The surface that this minibinder covered on its target, a histone acetyltransferase from Sordariomycetes, consisted mainly of a loop and the following helix near the C-terminal end of the sequence, where nonpolar side chains lay among arginines. A loop from the N-terminal region and another helix bordered the site. All structures and binding effects described here were model predictions, and experiments might show otherwise.

Target sequence: MGLIKEENGKRKASDEPSSPTASKRVKHSEENEPADPKAAMKPIPFPEKPAVIEERTGEIEFRVVNNDNDRESLIILTGLKCIFQKQLPKMPKDYIARLVYDRTHLSIAIVKKPLEVVGGITYRPFKGRQFAEIVFCAISSDQQVKGYGAHLMSHLKDYVKATSDVMHFLTYADNYAIGYFKKQGFTKEITLPKSIWMGYIKDYEGGTIMQCSMLPRVRYLEMGLARSASTAQAVEERRHSNRPFDH

Starting binder, 63 residues: MKMKYSKEEYLEYIRAMAEKQGIDVDEVFQFLKEEAIQYGDEDKVIVKFYQMSQSGQLKRVFQ

Predicted complex (target, then binder):
Amino acid sequence: MGLIKEENGKRKASDEPSSPTASKRVKHSEENEPADPKAAMKPIPFPEKPAVIEERTGEIEFRVVNNDNDRESLIILTGLKCIFQKQLPKMPKDYIARLVYDRTHLSIAIVKKPLEVVGGITYRPFKGRQFAEIVFCAISSDQQVKGYGAHLMSHLKDYVKATSDVMHFLTYADNYAIGYFKKQGFTKEITLPKSIWMGYIKDYEGGTIMQCSMLPRVRYLEMGLARSASTAQAVEERRHSNRPFDH
Amino acid sequence: MKMKYSKEEYLEYIRAMAEKQGIDVDEVFQFLKEEAIQYGDEDKVIVKFYQMSQSGQLKRVFQ
Repeated sequence: MGLIKEENGKRKASDEPSSPTASKRVKHSEENEPADPKAAMKPIPFPEKPAVIEERTGEIEFRVVNNDNDRESLIILTGLKCIFQKQLPKMPKDYIARLVYDRTHLSIAIVKKPLEVVGGITYRPFKGRQFAEIVFCAISSDQQVKGYGAHLMSHLKDYVKATSDVMHFLTYADNYAIGYFKKQGFTKEITLPKSIWMGYIKDYEGGTIMQCSMLPRVRYLEMGLARSASTAQAVEERRHSNRPFDH
Repeated sequence: MKMKYSKEEYLEYIRAMAEKQGIDVDEVFQFLKEEAIQYGDEDKVIVKFYQMSQSGQLKRVFQ
């Protein structure tokens, strides 16, 4: 049910560039030639991932939508549905569509102007149970190297913590998705009591159930953007534009 | 990346700064562990948290 979709077909591990590829070091650490040792001793900030830069410049934005009869919401949901259907060719297309358009589900999408969807997560919150089920997660294959997957998850974490009582995610991950979810703070140890989630999420054979329990005081987006004062200011402006959830 | 200090020395500094700033030390180290898994480079993440504790960025992350 919570299958991650990285549709390039032959990757053994997640292609989400949230891991070591985001760790392109500042220049002095990549230089092979002898650098001035005294000059190289000062700490250098981690380089920002393309996803963070593109959000700051307005090239992409993160939109939370549901099937609320709004035209833009439906365009975004349709774009997500198409990405999930393309990346999950063995899953029935009608099944994917039903979940994406179901009114109990929400989606967070990565949107390029004017309304081009390049990835997203469809999830189902369970009010009063403090958890949400991640149902689908995918990034368009031509965007996978930009750090969108990790940044998308940080946005989702901060959003649900700010707008709901959700503190936990549950998902069934296929073999390709386990690596991605581990890097996002998910583990195979399920600490939520079964009475909270059993019967509410699918118990699908072949998948591995995984849980993420978010840290109460962490602002996940601040970690990726804590580079400079100007970067920190842009992140704060972006966070204020992520409106509180109305429903 | 080469660490200037021992891993323990970095972690002790991070702990001391978190305590001084009123930040939950257990959350800091749990998040450090999660970030180390995400980046696949524990030493780099430890240095990043050390730099954040020096600059005041640690307090922004742990609001």

At the outset, binder residues Phe31, Glu35, Lys48, Phe49, Met52 and Val61 gathered around target Met223, while the binder's C-terminal backbone hydrogen-bonded to the backbone of target Arg217 and Arg219. Each mutant was made from, and compared with, the best design so far, called the template. Residues belong to the binder unless identified as the target's.

The first mutation, Gln63→Phe, replaced a terminal glutamine that paired its backbone with target Arg217 and rested against target Arg219. The mutant ranked far higher and became the template. Phe63 kept the backbone bond and lay along target Arg217, Val218 and Arg219, suggesting that the ring suited the valine and the hydrocarbon stems of the arginines. The binder also shifted, bringing Met1 and Val47 against target Ile44 and letting Gln51 bond to the backbone of target Lys42.

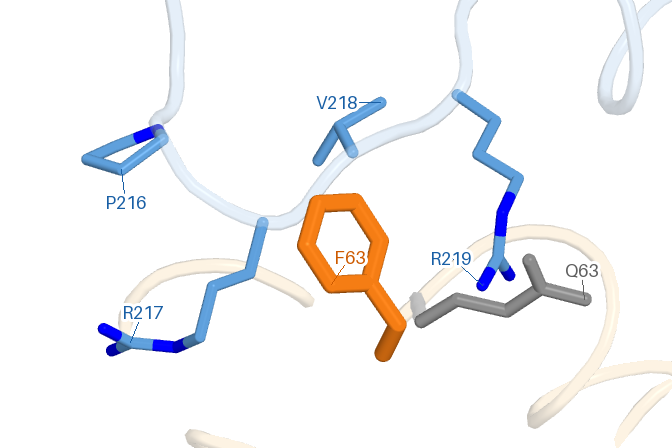
Gln63→Phe, with the old side chain in gray, the new one in orange and target Pro216 through Arg219 in blue. Only one of the repeated predictions is pictured each time, with dashes for its possible hydrogen bonds; some don't hold up in repeat predictions, and the text doesn't count them.

Glu34→Val/Phe63→Gln changed a glutamate that grazed target Gly185, Leu215 and Tyr220, and removed the ring lying along target Arg217 to Arg219. This pair ranked far lower, and the binder could not be placed reliably. Losing the phenylalanine probably contributed, leaving the valine's own effect unknown.

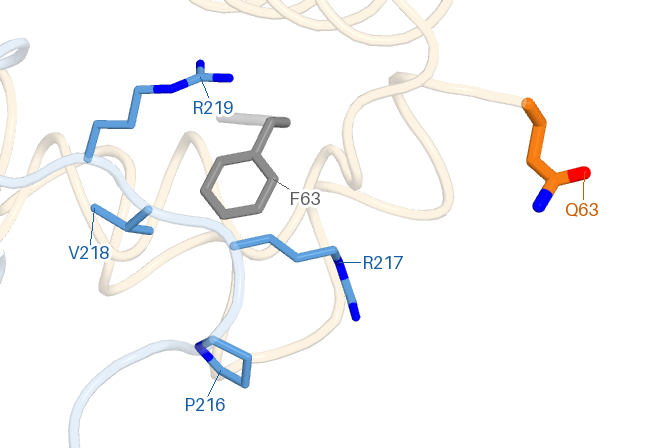
Phe63→Gln, overlaid on the template's pose beside target Pro216 through Arg219.

In Glu27→Pro/Tyr39→Ser, the glutamate had touched target Leu215 and held target Arg217 by a salt bridge and a bond to its backbone; the tyrosine had leaned on target Phe46. A much lower rank followed. Pro27 only brushed target Leu215, and Ser39 had no lasting contact. Either loss could have mattered, and proline, lacking a backbone NH, may also have disturbed the second helix.

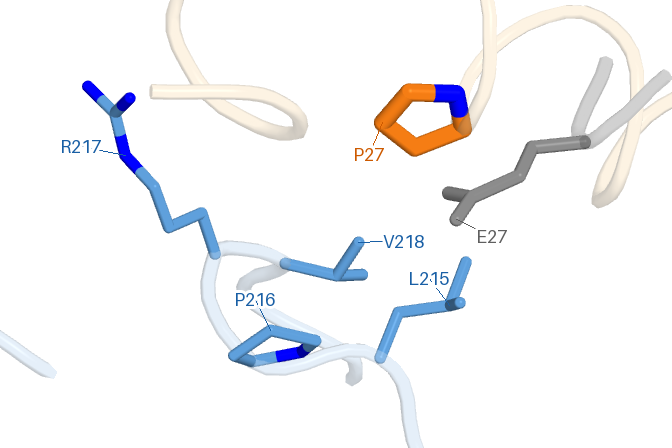
Glu27→Pro near target Leu215 through Val218.

Val45→Tyr/Ser55→Ile enlarged two residues of the third helix, a valine that skimmed target Phe46 and a serine without a regular target partner. The mutant ranked far below the template and had no dependable binding position. Crowding by the larger side chains was possible, but the sparse original contacts did not explain the result.

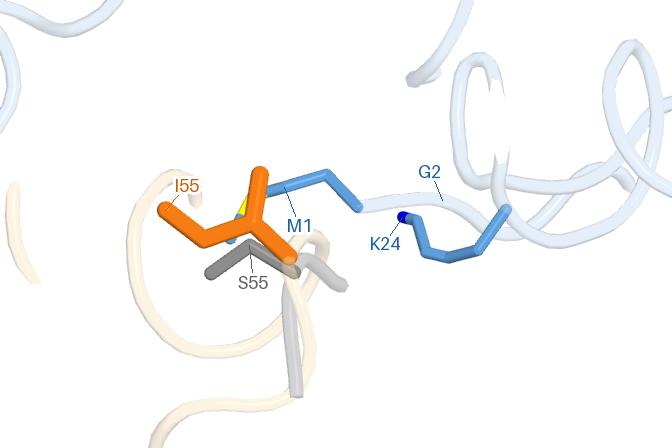
Ser55→Ile, overlaid on the template's pose with target Met1, Gly2 and Lys24.

Asp24→Val/Ser55→Met altered the same serine along with a loop aspartate that formed a salt bridge to target Arg217. It too ranked far lower. Val24 scarcely reached the arginine, Met55 found no steady partner, and Val47 and Gln51 lost contacts with the target's N-terminal region. The missing charge pair was a plausible cause, though not an isolated one.

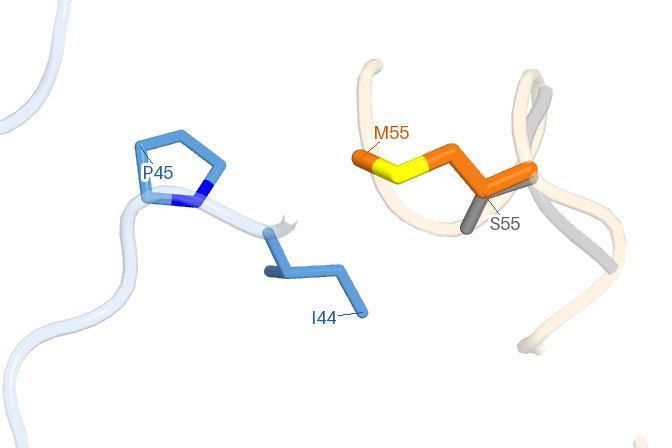
Ser55→Met with target Ile44 and Pro45.

Lys4→Ala shortened a loop residue in faint contact with target Ala40. The rank was essentially unchanged, and the template was retained. Ala4 met target Met41 and Tyr5 met target Pro37, while Gln51 lost its bond to target Lys42, so gains and losses may have balanced.

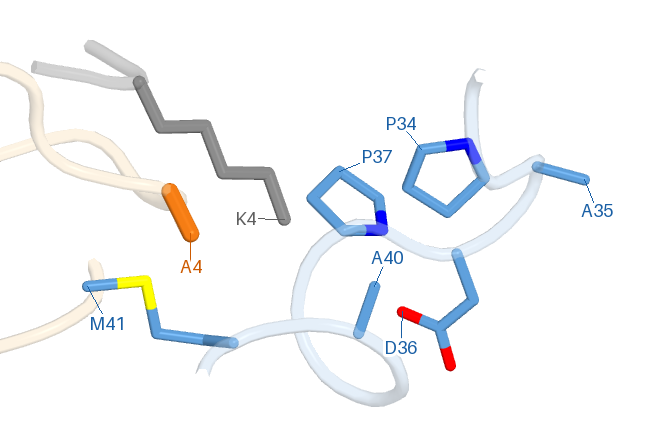
Lys4→Ala near target Pro37, Ala40 and Met41.

Both residues replaced in Glu35→Asp/Phe49→Arg had pressed against target Met223, and the glutamate also paired with target Arg227. The mutant ranked much lower, with no well-defined complex. Arginine probably made a poor neighbor for the nonpolar methionine on a surface already rich in positive charge, although shortening the glutamate could also have contributed.

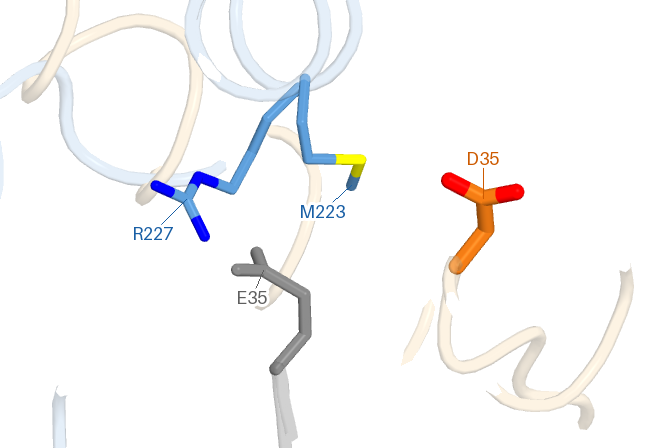
Glu35→Asp, overlaid on the template's pose beside target Met223 and Arg227.

Glu35→Asp/Arg60→His combined that same shortening with replacement of an arginine that made a backbone hydrogen bond to target Arg219 and a salt bridge to target Glu222. Again the rank was far lower. Asp35 still paired with target Arg227 but no longer reached target Met223, and His60 kept only the backbone bond. Each position apparently lost something useful, nonpolar contact at one and charge pairing at the other.

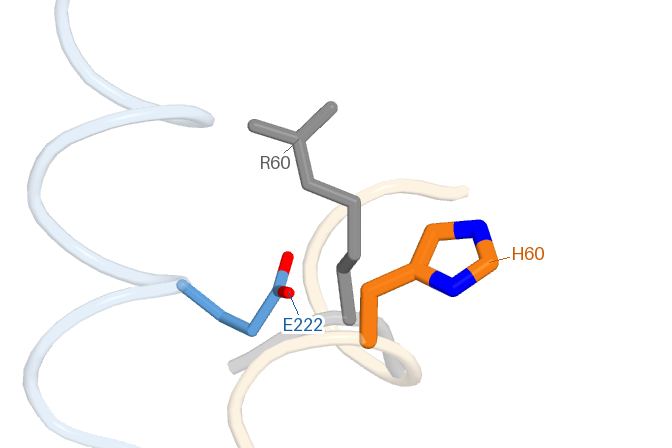
Arg60→His beside target Glu222.

Gln51→Tyr replaced a glutamine that bonded to the backbone of target Lys42 and Ile44 and lay against target Pro43 and Ile44. This single mutation sent the design far lower in rank. No reliable placement emerged, perhaps because the bulky ring could neither fit against the loop nor reproduce the hydrogen bonds of a slender amide.

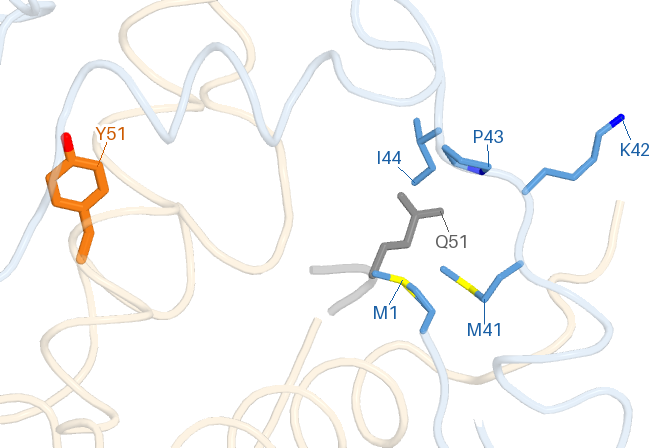
Gln51→Tyr, overlaid on the template's pose beside target Met41 through Ile44.

Lys4→Leu/Lys48→Leu exchanged two lysines. The first grazed target Ala40; the second lay against target Phe46 and Arg227 and bonded to the backbone of target Ala226 and Arg227. The mutant ranked higher, and both mutations were carried forward. Leu4 touched target Val26, and Leu48 settled among target Phe46, Met223 and Arg227, although Met1 and Val47 left target Ile44. Leucine at 48 plausibly suited this nonpolar patch and removed a positive charge near an arginine, but its share of the gain was not isolated.

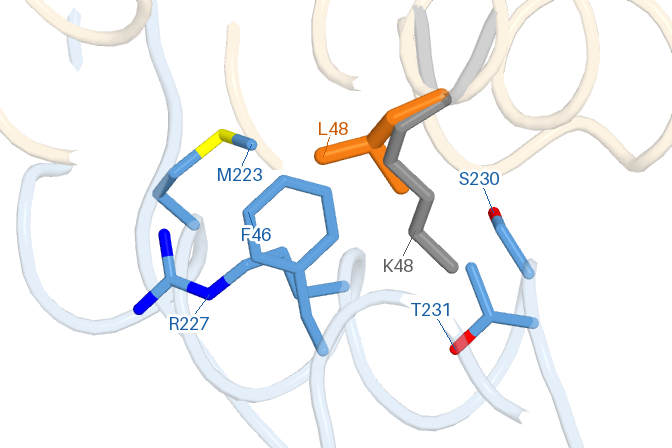
Lys48→Leu among target Phe46, Met223, Arg227, Ser230 and Thr231.

Tyr13→Glu changed a residue of the first helix that had no consistent contact with the target. The result ranked lower. Glu13 also stayed out of the interface, and although Met1 regained target Ile44, the contacts offered no explanation. A charge here may have unsettled the binder's own fold.

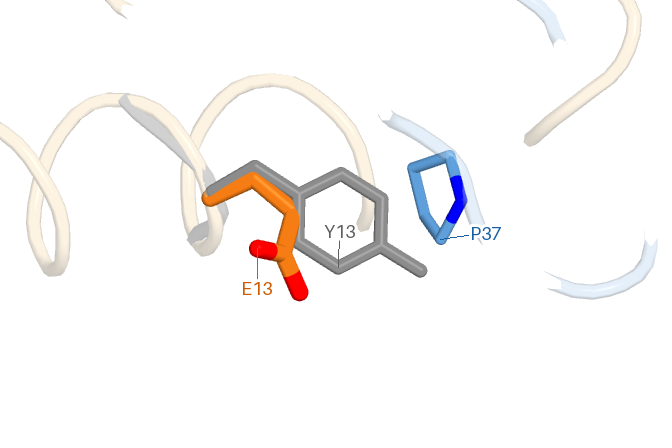
Tyr13→Glu with target Pro37.

Tyr13→Leu/Gln38→Asp changed that tyrosine together with a glutamine resting on target Lys183. Ranking higher, this mutant became the new template. Leu13 made no steady target contact, while Asp38 stayed against the lysine. In the shifted complex, Glu34 met target Gly185, Met1 and Val47 returned to target Ile44, and Tyr39 loosened from target Arg227. The acid may have complemented the lysine's charge, though no salt bridge appeared, or the leucine may have helped the fold.

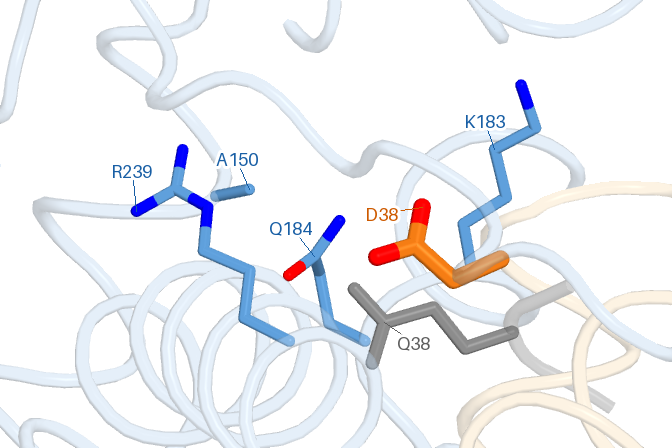
Gln38→Asp near target Lys183 and Gln184.

In Ile37→Asp/Asp38→Glu, the isoleucine had lightly touched target Lys182 and Lys183, and the aspartate had rested on the latter. The pair ranked below the template. Asp37 barely reached target Lys183, and Glu38 hydrogen-bonded to target Gln184 instead. Ser55 and Gln57 left target Ser230, suggesting that the new bond did not repay the accompanying shift.

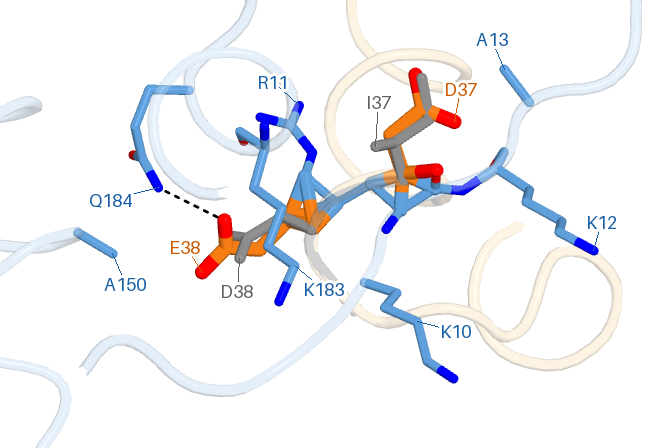
Ile37→Asp/Asp38→Glu near target Ala150, Lys183 and Gln184.

Tyr39→Ile/Lys44→Leu replaced two residues in marginal contact with target Phe46, the tyrosine also skimming target Arg227. The mutant ranked far lower. Both new side chains nevertheless lay against target Phe46, with Ile39 also on target Arg227 and Leu44 on target Ile44. Meanwhile Ser55 and Gln57 lost target Ser230, and Gln57 lost target Ala229, so closer local packing may have cost the binder its fit along the target helix.

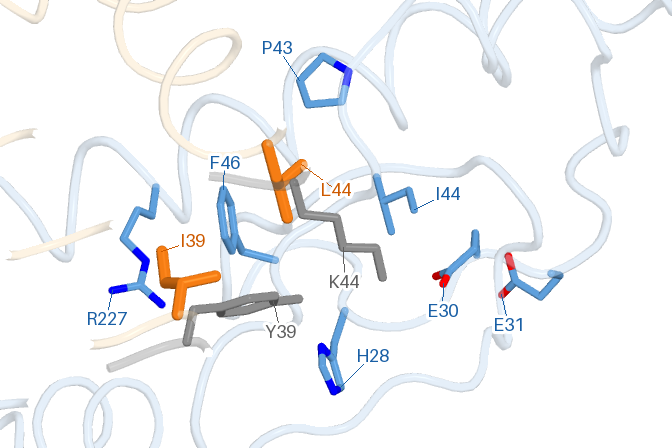
Tyr39→Ile/Lys44→Leu beside target Ile44, Phe46 and Arg227.

Glu35→Asp/Arg60→Tyr altered the glutamate on target Met223 and the arginine that now lay across target Glu222, Leu225 and Ala226, its salt bridge and backbone bond intact. The rank dropped far lower. Asp35 paired with target Arg227 but lost the methionine, as did Leu48, and Tyr60 merely brushed target Val235. The longer original side chains again seemed better suited, though their effects could not be separated.

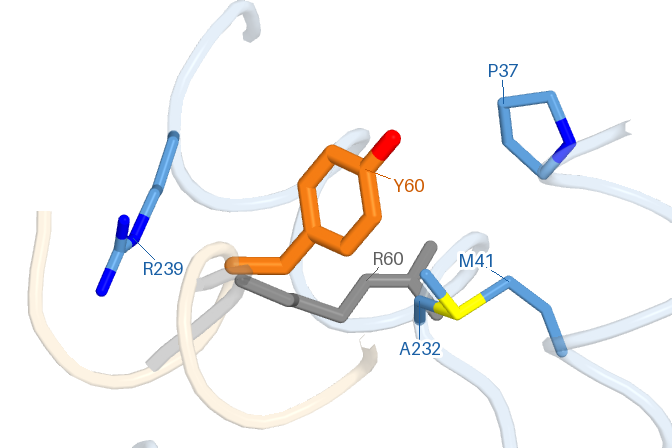
Arg60→Tyr with target Pro37, Met41, Ala232 and Arg239.

Tyr10→Glu/Asp38→Trp changed a first-helix tyrosine with no regular target partner and the aspartate against target Lys183. This mutant ranked much lower, and its position on the target was uncertain. Tryptophan may have been too bulky beside the lysine, or the glutamate may have weakened the fold.

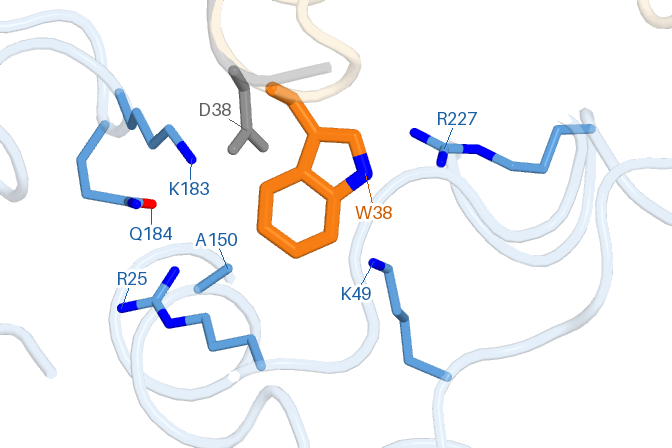
Asp38→Trp, overlaid on the template's pose near target Lys183 and Gln184.

Tyr39→Asn/Lys44→Asn put small amides in place of the two residues that grazed target Phe46 and, for the tyrosine, target Arg227. It ranked lower than the template. Both asparagines met target Phe46, and Ser55 bonded to target Ser230, but Leu48 left target Met223, while Met1 and Gln51 lost their interactions with target Ile44. These losses probably outweighed the gains.

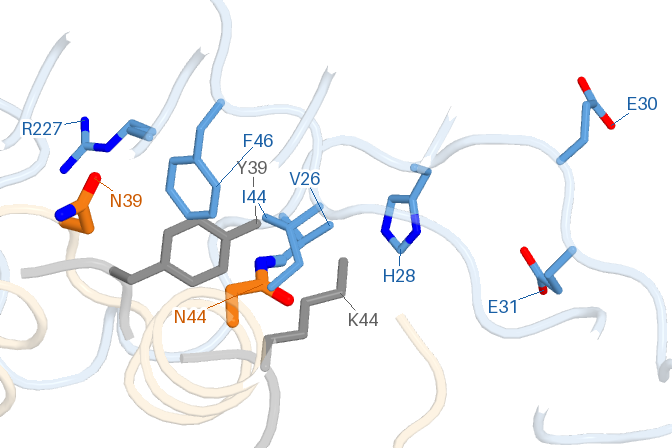
Tyr39→Asn/Lys44→Asn beside target Ile44, Phe46 and Arg227.

The best design overall was therefore Lys4→Leu/Tyr13→Leu/Gln38→Asp/Lys48→Leu/Gln63→Phe, which ranked far higher than the starting binder and had a confidently predicted interface.

Final sequence: MKMLYSKEEYLELIRAMAEKQGIDVDEVFQFLKEEAIDYGDEDKVIVLFYQMSQSGQLKRVFF

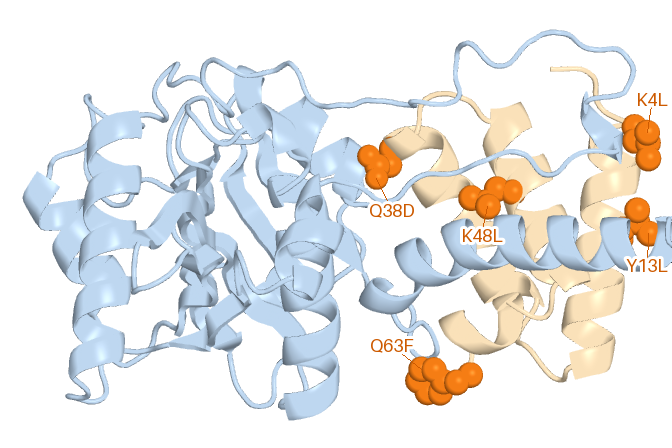
The final complex, with the target in pale blue, the binder in pale orange and side chains that differ from the start as orange spheres.

Taken together, the predictions favored a largely nonpolar cluster around target Met223, formed by Phe31, Leu48, Phe49, Met52 and Val61, with Glu35 long enough to join it. They also favored backbone pairing with target Arg217 and Arg219, accompanied by an aromatic ring at position 63, the only gain traced to a single mutation. Complementary charges surrounded this core: Asp24 and Glu27 near target Arg217, Asp38 near target Lys183, and Arg60 against target Glu222. The preferred design kept Gln51 bonded to the backbone of target Ile44, polar Ser55 and Gln57 against target Ser230, and a hydrophobic residue at position 13.

The predictions argued directly against tyrosine at 51 and glutamate at 13. Less certainly, because these mutations came in pairs, they disfavored proline at 27, aspartate at 35, tryptophan at 38, arginine at 49, larger side chains at 55 and replacement of Arg60. Added contact with target Phe46 from positions 39 and 44 went unrewarded when the binder gave up contacts elsewhere.